The binder covered a patch of the bacterial aminoglycoside N(6')-acetyltransferase type 1 where several strands, helices and loops meet. This surface mixed acidic and basic side chains with exposed aromatic ones.

Target sequence: MSSSFLVRPAERRDLANWAQMRAELWPCSSRQEHLAELEEGSKSTSFRGWVALSDDRCIGFAEAYIRPFANGCDSRPVVFLEGIWVGPDFRRFGVGRALVESVAEWARAQGIYELGSDAELTNTLSQTCHLKWGFEETERVVYYRMKLR

Starting binder, a 92-residue minibinder: MKLSEKELEKFLKKADRAQKIYEKLLENPDNEELANQVQRQLSYLKSLLRRKFSVEEIKKLAREYSKGHDSSFRGIFERFFREVIYSFRKHQ

The two are predicted to dock like this:
């Protein structure tokens, strides 16, 4: 399989494929619900998506929001990596890193020099991927509760 | 139904679908792929809350979700709503 791929900003023509990839990542929303969310989101200057393509086939995506704040970040506002997915057959070719770099480029263009993300304490695969993409861990949180009767 | 109430109802339906996937994980807790999927869906739903709803609307969602489920089904989302609400207070 060729390791050649292109990453570019998502365009209107990409919405159906982007919605399908989102449904792989987040199946609690249907493909139609994802498409509606993307159509609404594409009207905002605070939301941006990218697609990765191999031979004109969508093989991955990333999306980001400009958040007013985020845990683990100091910047206000801050760009936050909201979702990233790479097709199983295309992993280990640098697609995820290229997607993250495109998000970082967009953040810098906004005058924002911090990119936020998160992963659960038990999700070691995601934690490893984030380090490989250039993130550093900033904080961990454990919550305690005592229920009173 | 007002637009805000319609959006609240849409969110609750998404939360119910995510809860069903979590229930599958409880039946097979060693399934790492399913655990990762549950985690990703919670992150997505937190992002929706932050973008679409005020703090007061998020508190309303938390109350409505609690009314629709007994205590055995509320654990993951009870902490979920509190996490989002706390992030607003932390960054005042």

All structures and changes in binding came from a computational model's assessment of predicted interfaces, and none was measured. Each variant was made from, and compared with, the best design up to that point, called the working design. Binder helix 2 supplied much of the starting interface, supported by helices 1 and 4.

## Variant 1: K52H

Binder K52, in helix 2, formed a salt bridge with target E40. Its replacement by histidine was predicted to weaken binding, and the starting design was kept. The model could not place the variant reliably. Histidine is shorter and mostly uncharged, so the loss of positive charge may have mattered.

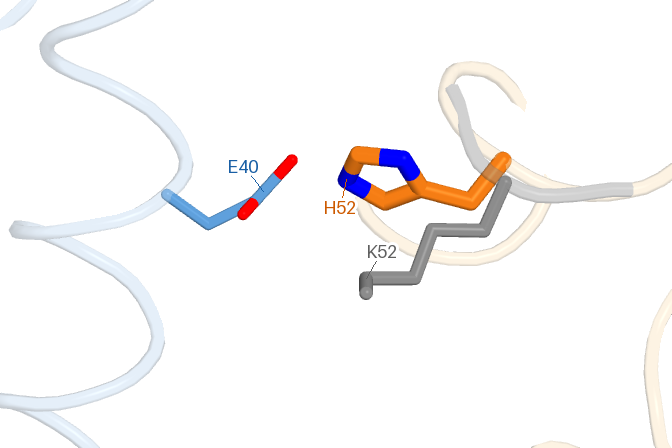
K52H beside target E40, with the old side chain in gray, the new one in orange and target residues in blue. These views use one predicted model apiece and draw its polar contacts as dashes; the text goes by what most predictions agree on, which may be fewer bonds.

## Variant 2: E32V, L45Y, E78W

In binder helix 2, E32 had no steady contact and L45 lay against target C28, while E78 in helix 4 paired with target R145. The variant underperformed badly in silico and was dropped. Its position on the target was uncertain. Tryptophan could not have kept the salt bridge, but the three replacements could not be judged separately.

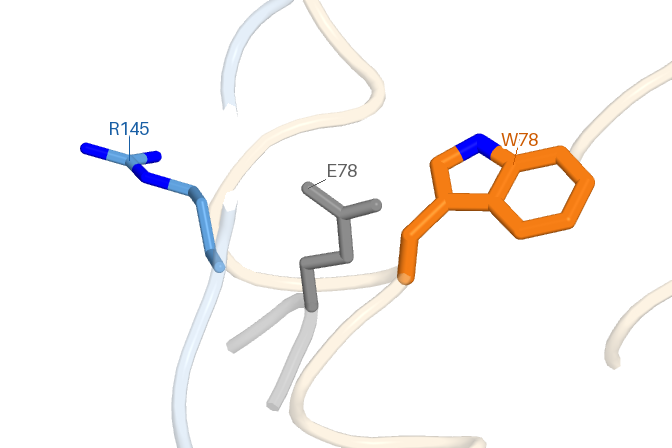
E78W beside target R145.

## Variant 3: Q39F, S43R

Both replacements lay in binder helix 2, where Q39 rested on target E120 and S43 only grazed target D118. The variant came out ahead in the prediction and became the working design.

F39 spread across target E120, T122 and N123. R43 formed a salt bridge with target D118 and hydrogen bonds to S117 and the backbone of L81, E82 and D118. Elsewhere, binder R79 paired with target E120 and binder S87 hydrogen-bonded to target N71, although binder R82 came near the like-charged target R145. Arginine probably suited a site rich in oxygen acceptors that serine was too short to reach, while phenylalanine offered a broader packing surface. Neither was tested alone.

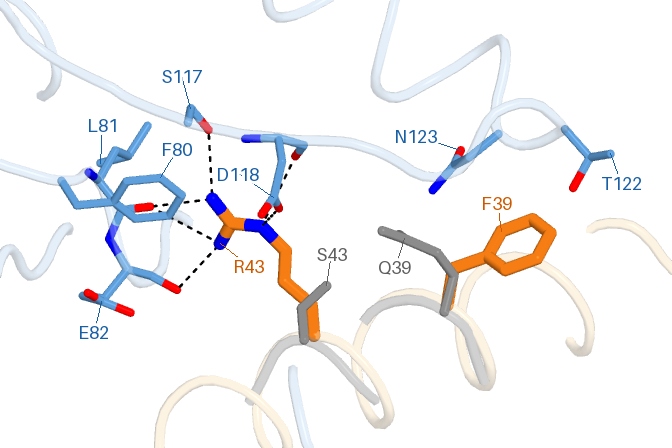
S43R and Q39F with target L81, E82, S117, D118, T122 and N123.

## Variant 4: Y44F

Binder Y44, in helix 2, nestled against target W26, C28, S29 and H34 and hydrogen-bonded to S29 and E37. With phenylalanine there, the design was far less likely to bind, by the model, and tyrosine was retained. No dependable complex emerged. Because only the hydroxyl had been removed, its hydrogen bonding was probably central to seating the ring.

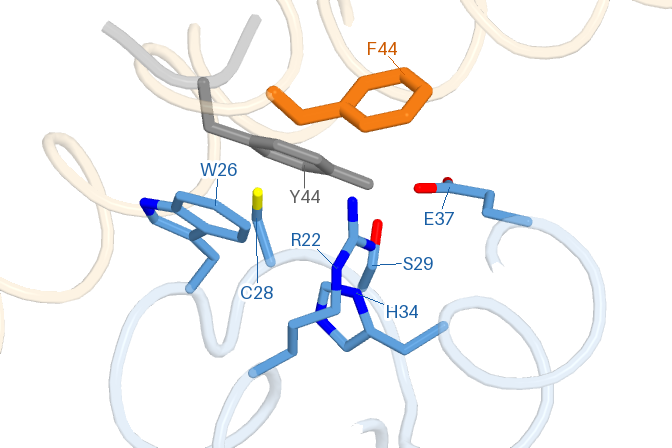
Y44F overlaid on the working design's pose, with target W26, C28, S29, H34 and E37.

## Variant 5: Y44P, F88G

This variant replaced the same tyrosine along with binder F88, which lay against target F69 from helix 4. It was expected to reduce affinity sharply and was discarded. The model found no convincing arrangement for it. Aromatic contacts were removed at both sites, and proline and glycine both tend to destabilize helices, so several causes were possible.

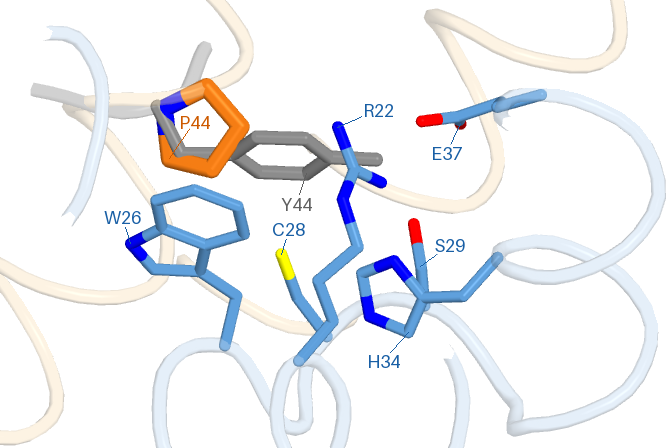
Y44P overlaid on the working design's pose, with target W26, C28, S29, H34 and E37.

## Variant 6: K46G, E78T, R82Y

Binder K46, in helix 2, formed a salt bridge with target E120. In helix 4, E78 paired with target R145, and R82 sat near that same positive charge. The variant came out far behind in the prediction and was not kept. Its binding mode was unresolved. The lost salt bridges, or glycine within a helix, may have outweighed any relief from repulsion.

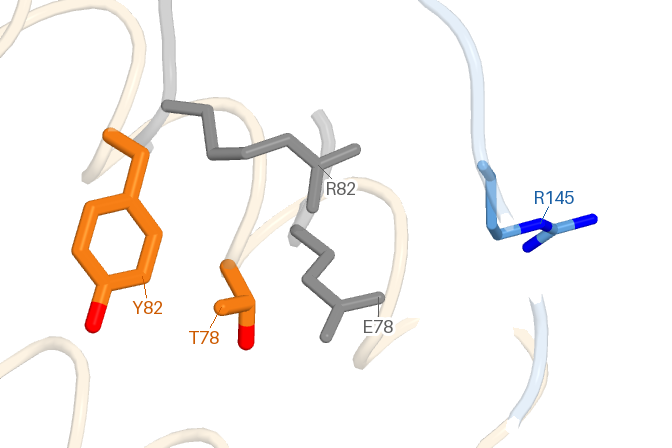
E78T and R82Y beside target R145.

## Variant 7: L48F, R79W

Binder L48, in helix 2, brushed target E37, and R79, in helix 4, paired with target E120. The replacements together were predicted to weaken binding greatly, so the working design stood. No trustworthy placement was obtained. The larger aromatic side chains may have crowded the interface, though which mattered more was unknown.

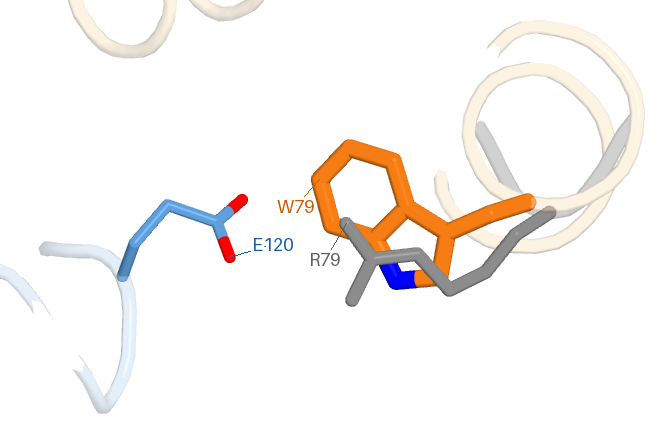
R79W overlaid on the working design's pose, with target E120.

## Variant 8: Q37K, R40N, Y86M

In binder helix 2, Q37 lay against target P27, while R40 rested on target L25 and made a backbone hydrogen bond to W26. Binder Y86, in helix 4, only skimmed target Y143. This variant outperformed the working design in silico, and all three replacements were carried forward.

K37 and N40 kept the earlier contacts, and M86 made no steady one. The gains lay elsewhere: binder I21 met target P27, and binder N36 hydrogen-bonded to target N123 and leaned on L125. Binder R82 was no longer close to target R145, and binder S87 lost its bond to target N71. A small shift in seating may have helped, but no single replacement could be credited.

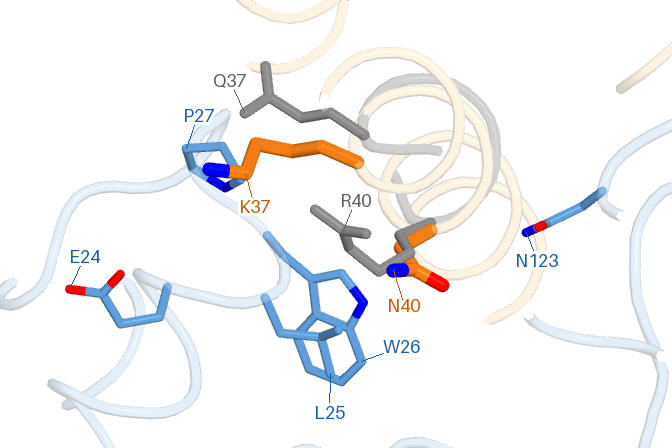
R40N and Q37K with target L25, W26, P27 and N123.

## Variant 9: M86R

Binder M86, in helix 4, had no steady partner on the target. Arginine there left predicted binding about the same, and methionine was kept. R86 also found no partner, suggesting that this position contributed little directly. Binder K14 gained a salt bridge with target E33, while binder F88 lost its packing against target F69.

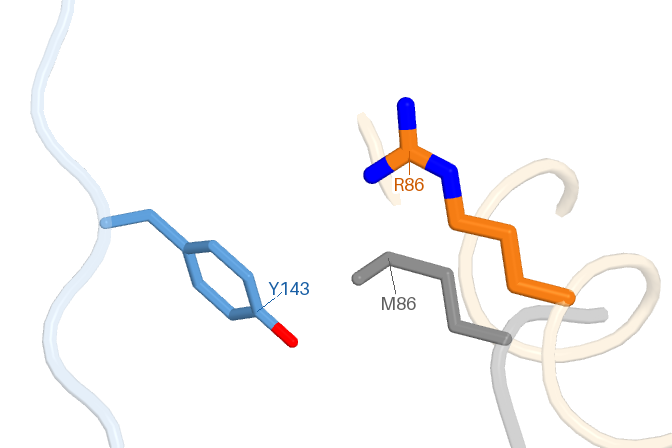
M86R near target Y143.

## Variant 10: S71D, S87Y

Binder S71 lay in a loop without steady target contact, and S87, in helix 4, lightly touched target F69 and N71. The variant came out level in the prediction and was not adopted. D71 remained unengaged, whereas Y87 stacked against target F69 and hydrogen-bonded to its backbone. That gain may have been offset, since binder H91 stopped packing against target R76 and binder R82 again approached target R145.

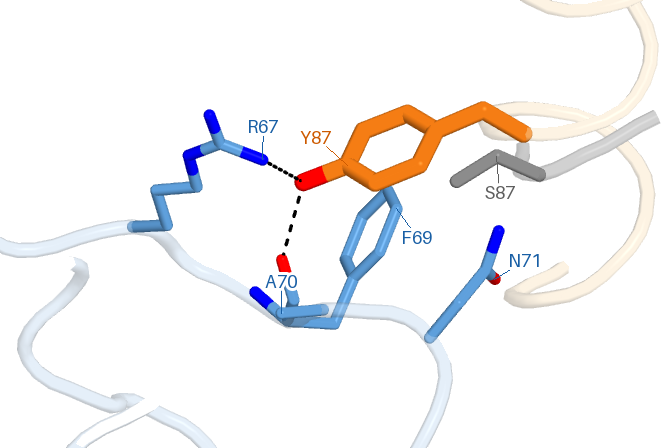
S87Y with target R67, F69, A70 and N71.

## Variant 11: A18L, K52R

Binder A18, in helix 1, grazed target C28, and K52 by now had only marginal contact with target E40. Expected affinity was essentially unchanged, and neither replacement was kept. L18 reached C28, while R52 kept the positive charge but had no steady partner. Binder I21 lost target P27, binder N36 lost target N123 and L125, and binder R82 neared target R145, which possibly cancelled the added packing.

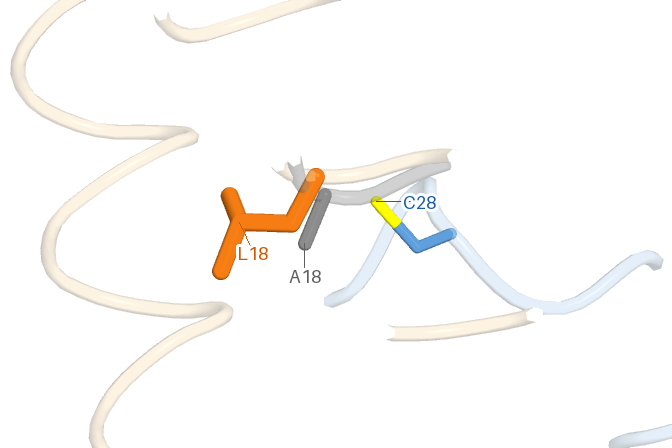
A18L beside target C28.

## Variant 12: I21V

Binder I21, in helix 1, rested against target P27. The valine variant performed about equally in silico, and isoleucine stayed. The shorter V21 made no steady contact, and binder Q41 no longer packed against target W26. These contacts therefore appeared dispensable.

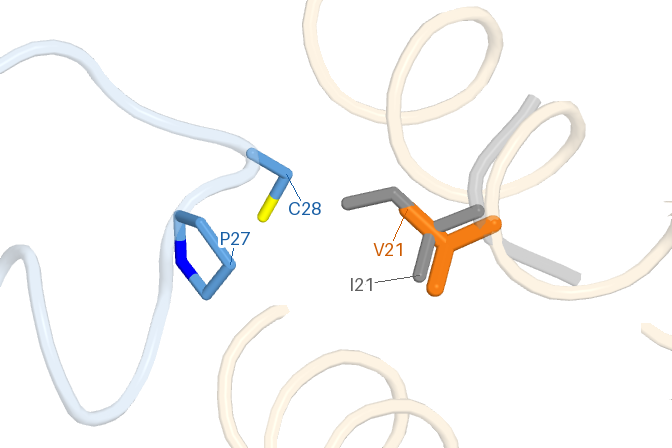
I21V near target P27 and C28.

## Variant 13: R17E, R51Y

Binder R17, in helix 1, lay against target C28, hydrogen-bonded to its backbone and paired with target E33. Binder R51, in helix 2, packed against target Y65 and paired with E82, though it was also near the like-charged R22. By the model, the variant was much less likely to bind, and it was set aside. It could not be positioned with confidence. Removing positive charges beside target acids, and reversing one of them, was a plausible cause, but the two replacements were not separated.

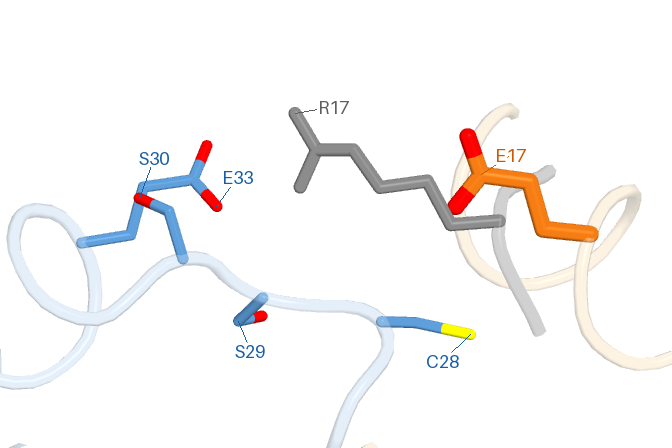
R17E with target C28, S29, S30 and E33.

## Variant 14: F88I

Binder F88, in helix 4, packed against target F69. Isoleucine made no clear difference to predicted binding and was not carried forward. I88 only brushed F69, binder H91 lost its packing against target R76, and binder R51 was no longer close to target R22. The aromatic contact thus seemed inessential, pointing toward Y44P or helix disruption as the trouble in variant 5.

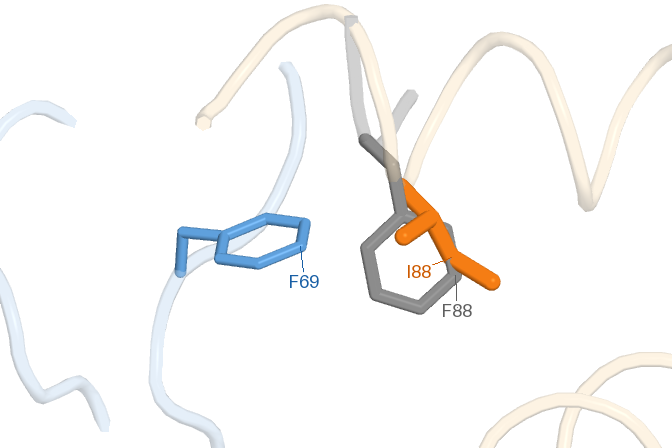
F88I beside target F69.

## Variant 15: Y44V, S47Q, H91Q

In binder helix 2, Y44 occupied its site among target W26, C28, S29, H34 and E37, and S47 hydrogen-bonded to target E82. Binder H91, in helix 4, packed against target F69 and R76 and hydrogen-bonded to N71 and R76. The variant fell far behind in the prediction and was rejected. Its complex was too uncertain to interpret. Valine lacks both ring and hydroxyl, so Y44V might have been enough, given the result for Y44F, although the other replacements could have contributed.

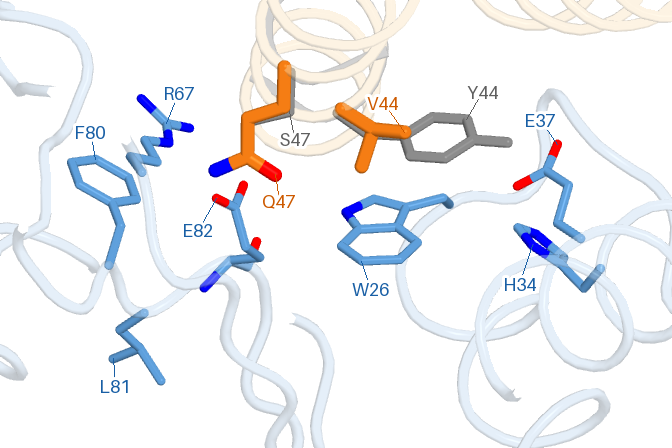
Y44V and S47Q overlaid on the working design's pose, with target W26, H34, E37, R67, F80 and E82.

## Variant 16: R79D

In the current working design, binder R79 of helix 4 sat close to the like-charged target R145. The aspartate variant was about as likely to bind, by the model, and arginine was retained. D79 formed a salt bridge with R145, turning repulsion into attraction without evident benefit. The contacts did not explain this, although exposed ion pairs often contribute little.

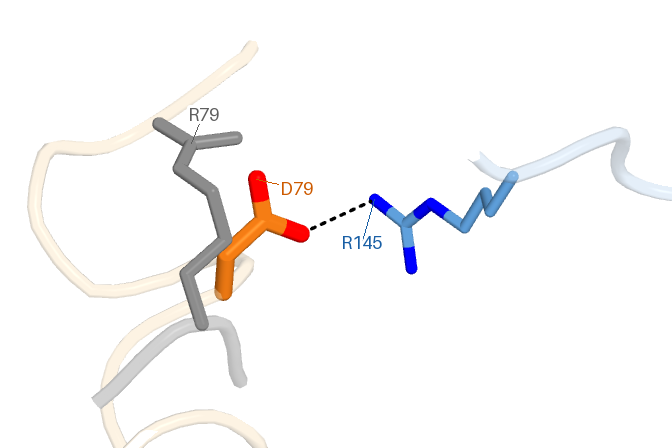
R79D beside target R145.

## Variant 17: L45Y

Binder L45, in helix 2, lay against target C28. Its replacement by tyrosine, this time alone, was predicted to strengthen binding and gave the new working design.

Y45 itself only grazed target C28 and S29. Binder I21 moved from target P27 to C28, binder N36 packed against target N123, and binder S71 gained a backbone hydrogen bond to target K147. Salt bridges from binder K14 to target E37 and from binder R17 to target E33 were lost. The benefit was probably indirect, through altered seating of the helices. The result also suggested that E32V or E78W lay behind the loss in variant 2, although the background differed.

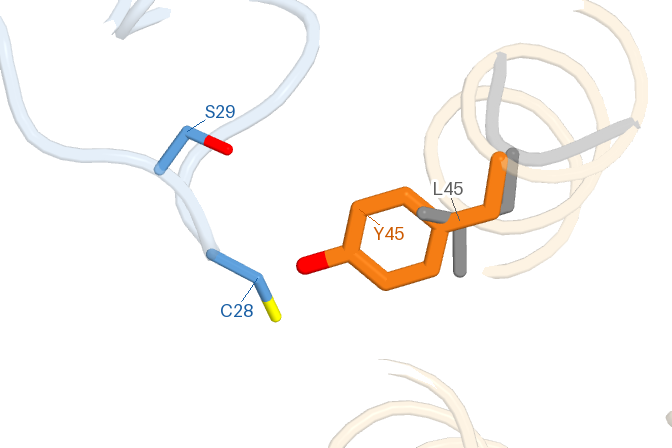
L45Y beside target C28 and S29.

## Variant 18: A35R, S47H, L48K

All three positions lay in binder helix 2. A35 skimmed target T122 and N123, S47 hydrogen-bonded to target R67 and E82, and L48 brushed target E37. The variant was expected to reduce affinity and was not kept.

R35 found no steady partner. H47 packed against target R67, F80 and D118 and hydrogen-bonded to R67 and D118, but no longer to E82, while K48 paired with target E37. Binder K14 and R17 regained their salt bridges, and binder K37 met target P27. However, binder E32 lost target T124 and L125, and binder N36 lost its hydrogen bond to target N123. The bulkier side chains may have shifted helix 2, costing more than the new contacts supplied.

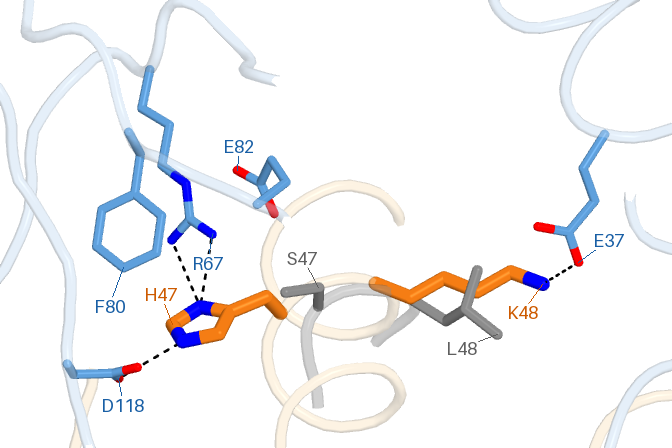
S47H and L48K with target E37, R67, F80, E82 and D118.

## Resulting design

Variant 17 was the best design overall, carrying Q37K, Q39F, R40N, S43R, L45Y and Y86M. It came out far ahead of the start in the prediction, with a confidently modelled interface.

Final sequence: MKLSEKELEKFLKKADRAQKIYEKLLENPDNEELANKVFNQLRYYKSLLRRKFSVEEIKKLAREYSKGHDSSFRGIFERFFREVIMSFRKHQ

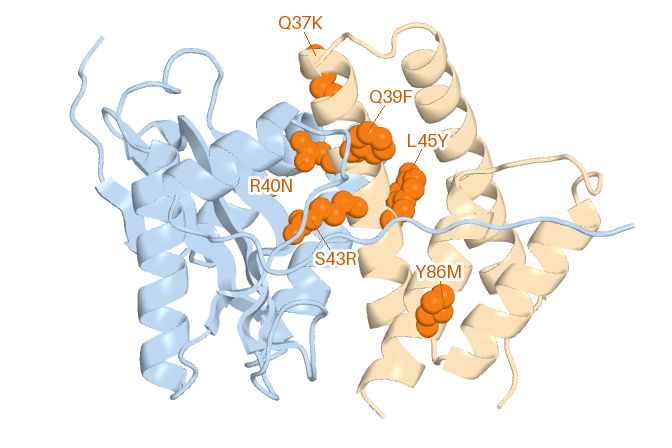
The whole final complex, with the target in pale blue, the binder in pale orange and the side chains that differ from the start as orange spheres.

The predictions favored an interface carried by binder helix 2. The clearest requirement was tyrosine at 44, with its ring against target W26 and H34 and its hydroxyl available to E37. Arginine at 43, reaching target D118 and nearby backbone, was favored together with phenylalanine at 39 over target E120 and N123. Tyrosine was preferred to leucine at 45, apparently for an indirect effect. A small polar residue at 47, and the polar contacts of binder E32 and N36 with target N123 to L125, also appeared worth preserving.

On less direct evidence, the model favored keeping binder R17 at the backbone of target C28, R51 against target Y65 and nearby acids, and E78 opposite target R145. Binder positions 21, 79, 86 and 88 tolerated the single replacements tried. The predictions argued against any tested loss of Y44, and against the combinations that put glycine or proline in interface helices, removed several charged partners, or added bulk at 47 or 48. Extra contacts alone did not reliably improve predicted binding.